Interviewer: This site on a Bacillota acylphosphatase mixes charged helix side chains with strands offering backbone and nonpolar surface. How does a nanobody satisfy both? Numbering is sequential along each chain, not by an antibody scheme.

Target: MLRYQIRLTGWVQGVGLRWFINTRAAVNQCTGWVQNQWDGSVLCELQGEESNVDAVLKEIRQGNQFIVVEQMEIHEIPTQTESGFHIR

Starting nanobody: EVQLVESGGGTVQPGGSLRLSCEVSGTFISIQLAGWDRQAPGKQRELVATIRSSGSIKYADSVKGRFAISRDKDKNTVYLEMNNLKPEDTAVYYCDVLYLPLGTTLMLYSWGQGTQVTVSS

This is the structural model for those sequences.
């Protein structure tokens, strides 16, 4: 069980990224949240079993035809008690 | 600032074997997660295998028992042994790493340009 804070830059706002992350987190049984930032970046906290978190991270990096992640900055943060994944 | 160079791809017959290598060069403190993805024409990229610095390994169901991931920490090289290859394994294979650069606590995620694996009868 681990938790990451992830900052995403690129073509990441207004392109469905928060919904994409929410869906992938749910499929991979991860908890946390995702939020657009005023500077155009997207901030995400993602918690789950190591292999599940790793799978979500790879899917975010991959993006899709509309989502272009140019940079991911990641650091580990303490886990916390929570349920579900939420779009903020 | 790392560079990833994949090698070992090629064309083989069904049932054949290949060994992919990924050399990681540049300036960094450590690699936290390494792995292989693949993308076949017209399909989405999919995870094949991952290995963490802790030694924890994960495989996609489609390759379990046939593929083996490993790493050589001294050479900063990640390997994928592929056995009993099938036509559906045909894809471009990408090496990727989550690494810790010098002078920071922020990790970065990088991947290589890929190597072609073709399994044809």
């Amino acid at each position: 069980m681990l938790r990451y804070q992830i900052r995403l830059t690129g073509w990441v706002q207004g392109v469905g990224l928060r919904w994409f992350i929410n869906t992938r987190a749910a499929v991979n049984q991860c908890t946390g949240w995702v939020q657009n930032q005023w500077d155009g970046s997207v901030l995400c906290e993602l918690q789950g079993e190591e292999s599940n978190v790793d799978a979500v991270l790879k899917e975010i990096r991959q993006g899709n035809q509309f989502i272009v992640v140019e940079q991911m900055e990641i650091h580990e943060i303490p886990t916390q008690t929570e349920s579900g994944f939420h779009i903020r | 600032e790392v560079q990833l160079v994949e090698s070992g791809g090629g064309t083989v017959q069904p049932g054949g074997s290949l060994r992919l290598s990924c050399e990681v060069s540049g300036t960094f403190i450590s690699i936290q997660l390494a792995g292989w993805d693949r993308q076949a024409p017209g399909k989405q990229r999919e995870l094949v295998a991952t290995i963490r610095s802790s030694g924890s390994i994960k495989y996609a169901d489609s390759v379990k028992g046939r593929f083996a991931i490993s790493r050589d920490k001294d050479k900063n090289t990640v390997y994928l042994e592929m056995n009993n290859l099938k036509p559906e394994d045909t894809a471009v294979y990408y090496c990727d790493v989550l690494y810790l650069p010098l002078g920071t606590t922020l990790m970065l995620y990088s991947w290589g340009q890929g190597t072609q694996v073709t399994v044809s009868s």

Designer: Initially, binder D37 and D96 pair with the target's K58, binder R52 pairs with its E50 and D54, and CDR3 lies along the strand around target I74. Structures and outcomes here are all computed, never measured. Each mutant is compared with the incumbent, the best design so far.

Interviewer: What does the binder replacement L100R do in CDR3?

Designer: It is predicted to be beneficial and is kept. Neither side chain touches the target steadily. Binder L108 gains contact with target E73, so the effect may be indirect.

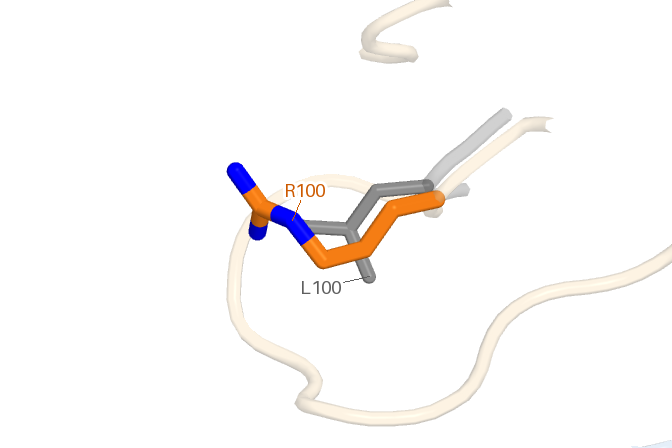
L100R, with no target residue near enough to draw; close-ups show old side chains gray, new ones orange and target residues blue. Only one of the repeated predictions is pictured each time, with dashes for its possible hydrogen bonds; the description keeps to bonds found in a majority of the models.

Interviewer: And D96Y with M107N, both in CDR3?

Designer: The pair is predicted to be strongly deleterious, and no reliable pose emerges. D96 supplies a salt bridge to target K58, while M107 lies against target Y4 and I74. Losing either the charge or the nonpolar side chain could be responsible.

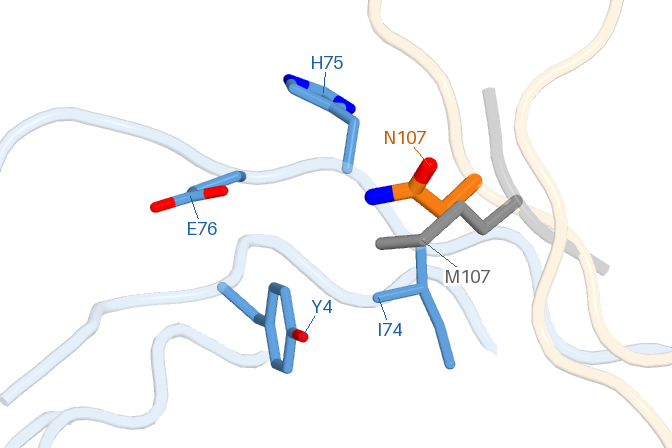
M107N with target Y4, I74, H75 and E76.

Interviewer: What about L108W, also in CDR3?

Designer: The prediction is deleterious. Like leucine, tryptophan touches only target E73, so its bulk apparently buys little here, although the binder's own K58 gains contact with target S51.

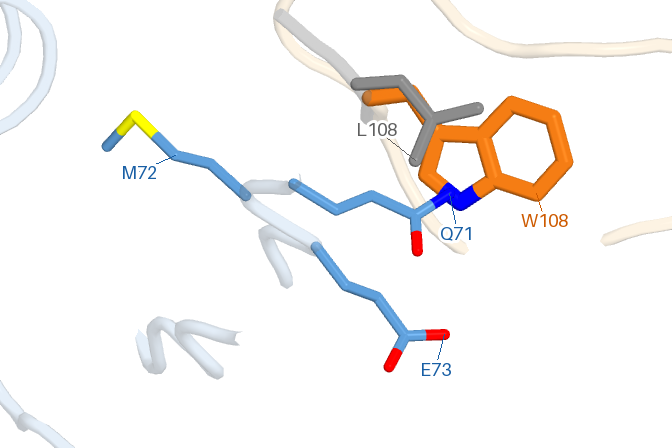
L108W with target Q71, M72 and E73.

Interviewer: How do F28G and Q32I fare in CDR1?

Designer: Together they are predicted to be beneficial, and both stay. Neither position holds a steady target contact before or after. Binder T50 gains contact with target K58, but the credit cannot be divided.

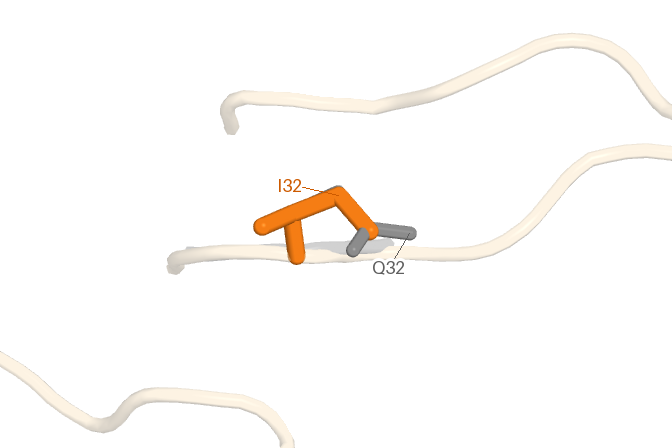
Q32I, with no target residue within drawing range.

Interviewer: And P101I in CDR3?

Designer: This replacement is predicted to be beneficial and joins the incumbent. Neither residue engages the target, and binder R52 loses some packing with target D54, so contacts don't explain it. Removing proline may let the loop settle differently.

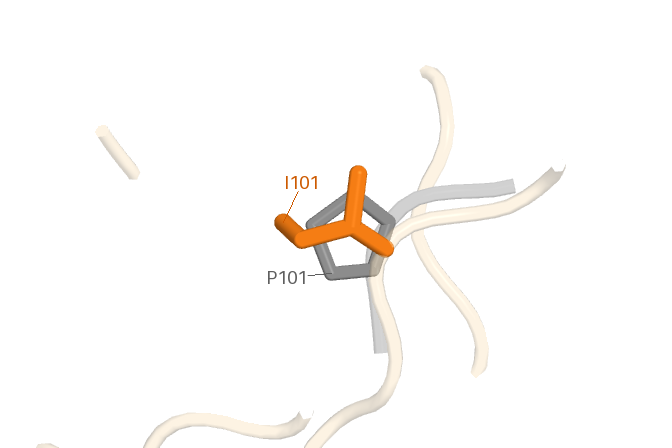
P101I, with no target residue close enough to show.

Interviewer: What happens with M107V?

Designer: A strongly deleterious effect is predicted. Valine retains the backbone hydrogen bond and packing with target I74, but loses methionine's contacts with target Y4 and H75. Methionine's reach probably matters.

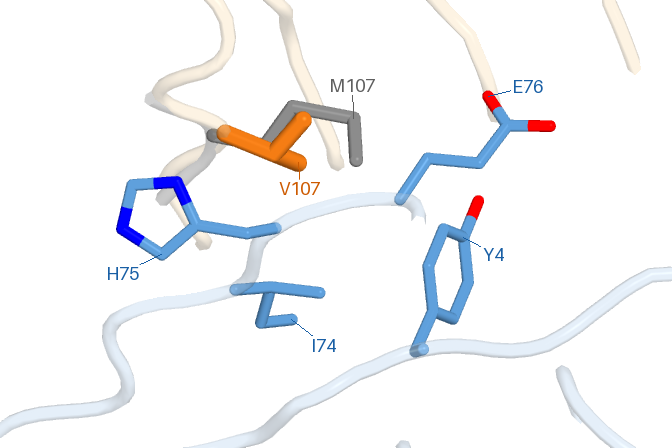
M107V beside target Y4, I74, H75 and E76.

Interviewer: Suppose S30T in CDR1 and S56R in CDR2 accompany L108W?

Designer: That mutant is predicted to be neutral, so the incumbent stands. Position 30 stays off the target, R56 gains a salt bridge to target E50, and W108 spans target Q71, M72 and E73. Other contacts form too, but hydrogen bonds from binder T105 to target H75 and binder Y109 to target K58 are lost, perhaps offsetting the gains.

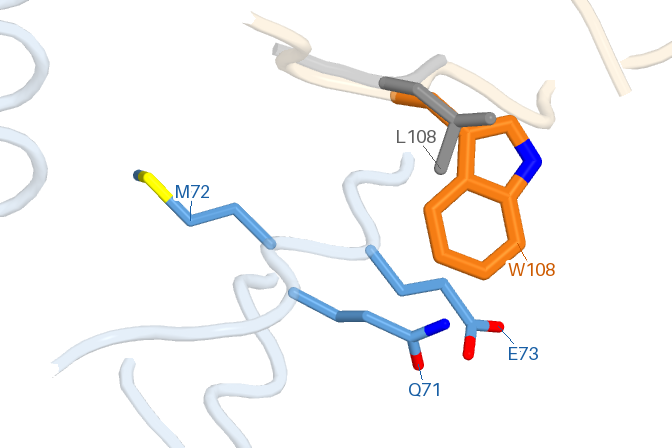
L108W alongside target Q71, M72 and E73.

Interviewer: What about Y109Q in CDR3?

Designer: It is predicted to be deleterious. Tyrosine rests against target L57, R61 and M72 and hydrogen-bonds to target K58. Glutamine keeps only a backbone hydrogen bond to R61, suggesting that this spot wants a substantial nonpolar surface.

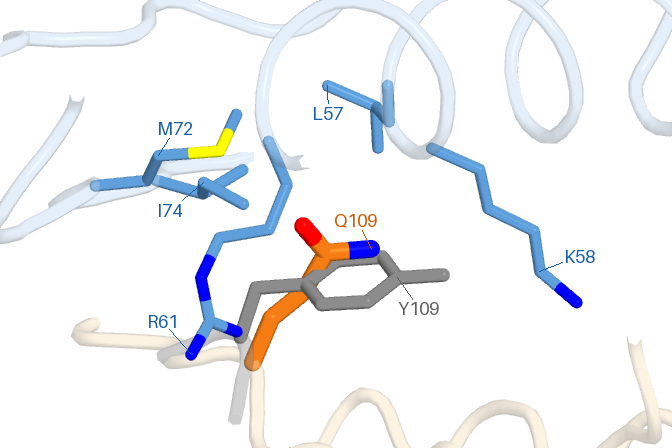
Y109Q with target L57, K58, R61, M72 and I74.

Interviewer: And L33I in CDR1?

Designer: Deleterious, by prediction. Both isomers touch target D54, but binder Y109 loses its hydrogen bond to target K58. Branching nearer the backbone may disturb the fit.

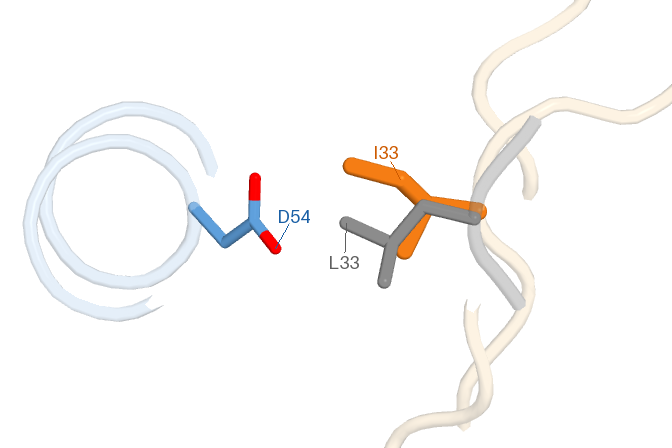
L33I with target D54.

Interviewer: What comes of L98M, L106I and Y109I, all in CDR3?

Designer: The trio is predicted to be deleterious. Position 98 only grazes the target either way, and I106 keeps target H75 but loses E73. I109 preserves tyrosine's packing and adds target I74, yet lacks the hydrogen bonds to target K58 and R61. No single replacement can be blamed.

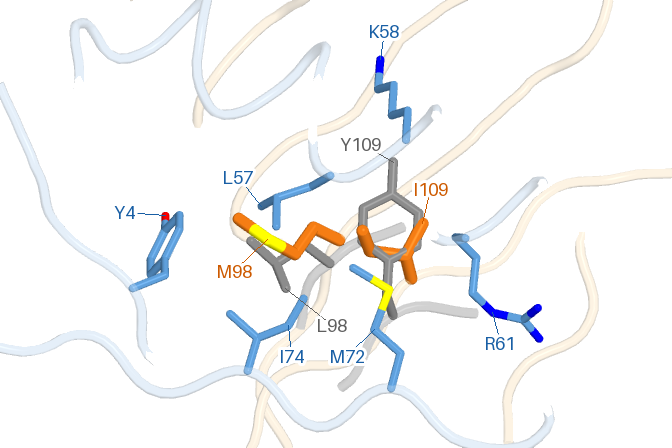
Y109I and L98M with target Y4, L57, K58, R61, M72 and I74.

Interviewer: Does I32V change anything?

Designer: It is predicted to be neutral and is not kept. Neither residue has a steady target contact, and binder M107 loses its touch on target H75 at no evident cost.

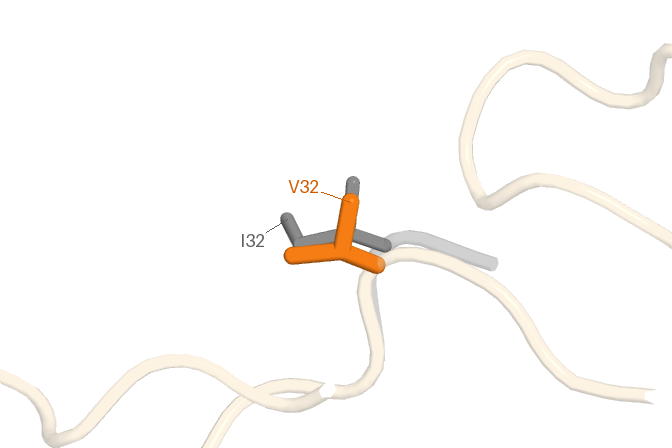
I32V, with no target residue near enough to appear.

Interviewer: And I32L with S56R and L108W?

Designer: The predicted effect is neutral, leaving the incumbent in place. L32 stays off the target, R56 pairs with target E50, and W108 covers target Q71 through E73. Added contacts evidently don't guarantee improvement.

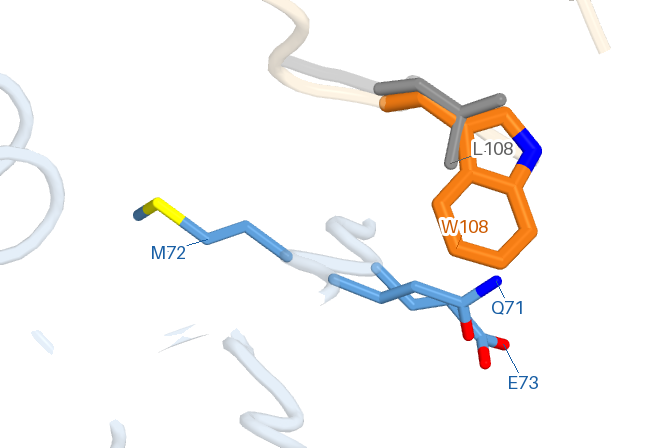
L108W near target Q71, M72 and E73.

Interviewer: How about L33K, D96W and, in CDR3, T105I?

Designer: This mutant is predicted to be strongly deleterious. K33 gains salt bridges to target E50 and D54, but W96 merely touches target K58, where aspartate paired with its charge. I105 trades hydrogen bonds to target H75 for packing against E73 and H75. Both mutants lacking D96 fare very poorly, which implicates that acid without isolating it.

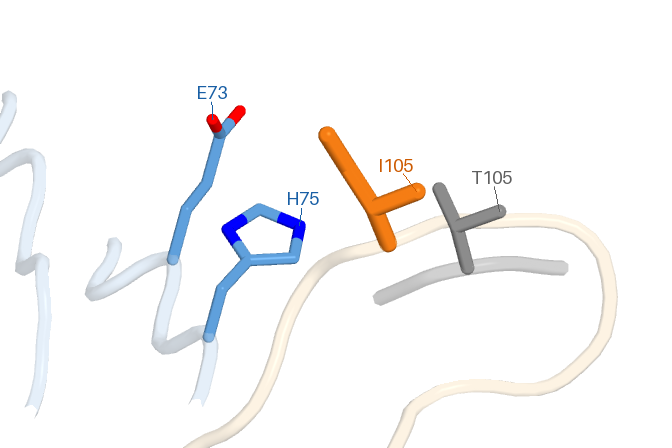
T105I with target E73 and H75, the old binder overlaid on the new pose.

Interviewer: What of G35D in CDR1, with Y99A and L108W in CDR3?

Designer: The combination is predicted to be beneficial, and all three enter the incumbent. Where glycine barely reaches target K58, D35 forms a salt bridge, joining binder D37 and D96 around that lysine. Position 99 has no steady contact either way, while W108 spans target Q71 through E73. Binder R100 also pairs with target E76, and binder E1 hydrogen-bonds to target Q71. The added acid plausibly helps, but is never tested alone.

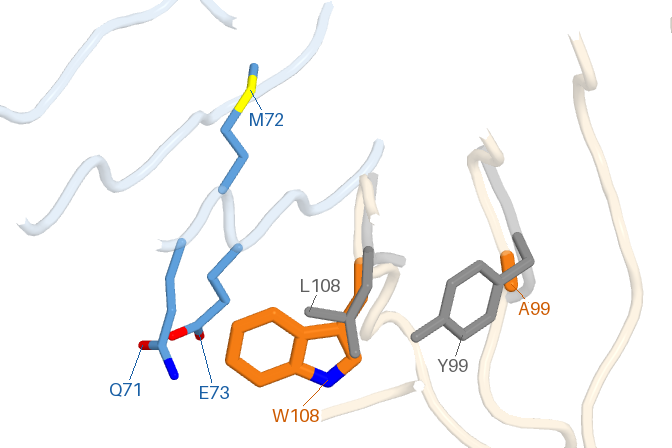
L108W and Y99A with target Q71, M72 and E73.

Interviewer: And S30T with S53D in CDR2?

Designer: They are predicted to be neutral and are left out. Neither position contacts the target steadily, before or after.

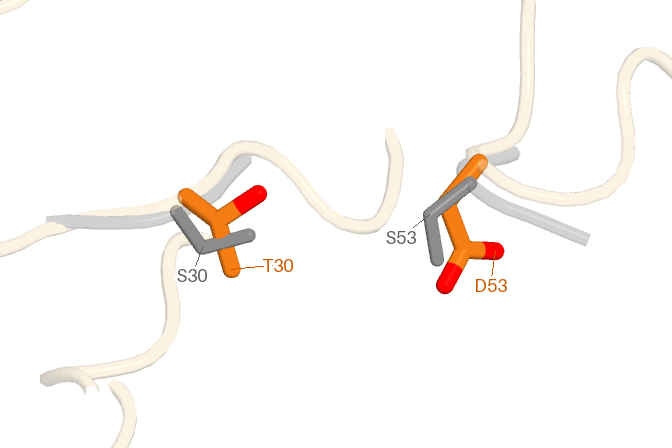
S53D and S30T, with no target residue close enough to draw.

Interviewer: What does the reversal W108L do?

Designer: It is predicted to be deleterious. Leucine retains only target E73, losing Q71 and M72, while binder E1 loses its bond to target Q71 and binder L98 its contact with target Y4. Tryptophan therefore helps here despite hurting earlier, probably because it now lies across more of the strand.

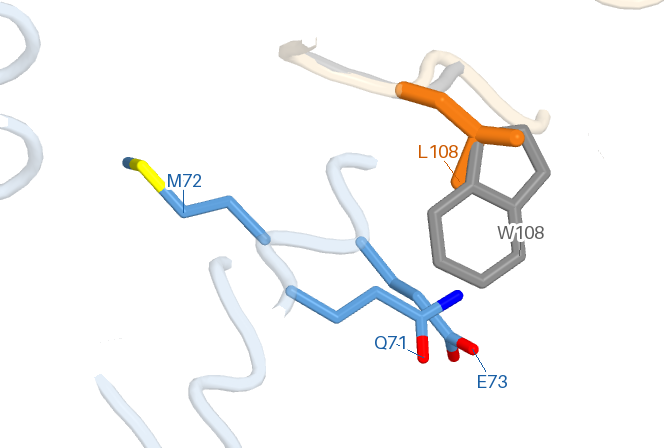
W108L with target Q71, M72 and E73.

Interviewer: Which design comes out best overall?

Designer: The one carrying F28G, Q32I, G35D, Y99A, L100R, P101I and L108W. It is predicted to be far better than the start, with a confidently modelled interface.

Final nanobody: EVQLVESGGGTVQPGGSLRLSCEVSGTGISIILADWDRQAPGKQRELVATIRSSGSIKYADSVKGRFAISRDKDKNTVYLEMNNLKPEDTAVYYCDVLARILGTTLMWYSWGQGTQVTVSS

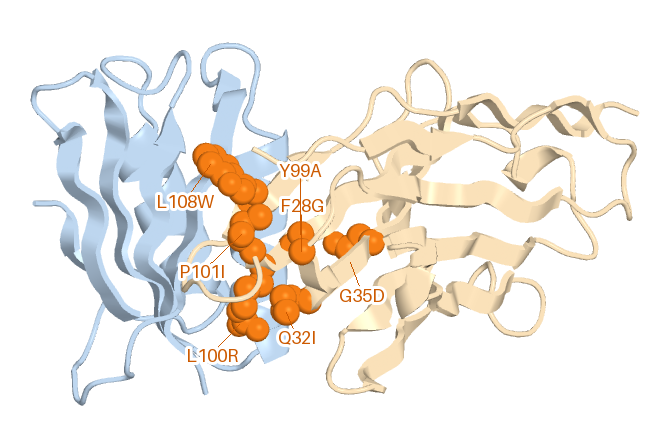
The whole final complex, target pale blue and binder pale orange, with side chains that differ from the start as orange spheres.

Interviewer: So what does this target want from a binder?

Designer: On the helical side, the predictions favor acids at binder positions 35, 37 and 96 around target K58, with D96 also reaching target R61. Binder R52 complements target E50 and D54, and leucine suits position 33 better than isoleucine.

Along the strand, they favor backbone hydrogen bonds from binder 107 and 109 to target I74 and M72. Position 107 wants methionine's long nonpolar reach toward target Y4, and 109 wants tyrosine against target R61 and M72. Tryptophan suits 108 when it can span target Q71 through E73, and isoleucine is preferred to proline at 101.

They disfavor shortening 107, putting glutamine at 109 and, less certainly, removing the acid at 96. Extra positive charge toward target E50 brings no predicted gain in the combinations tried.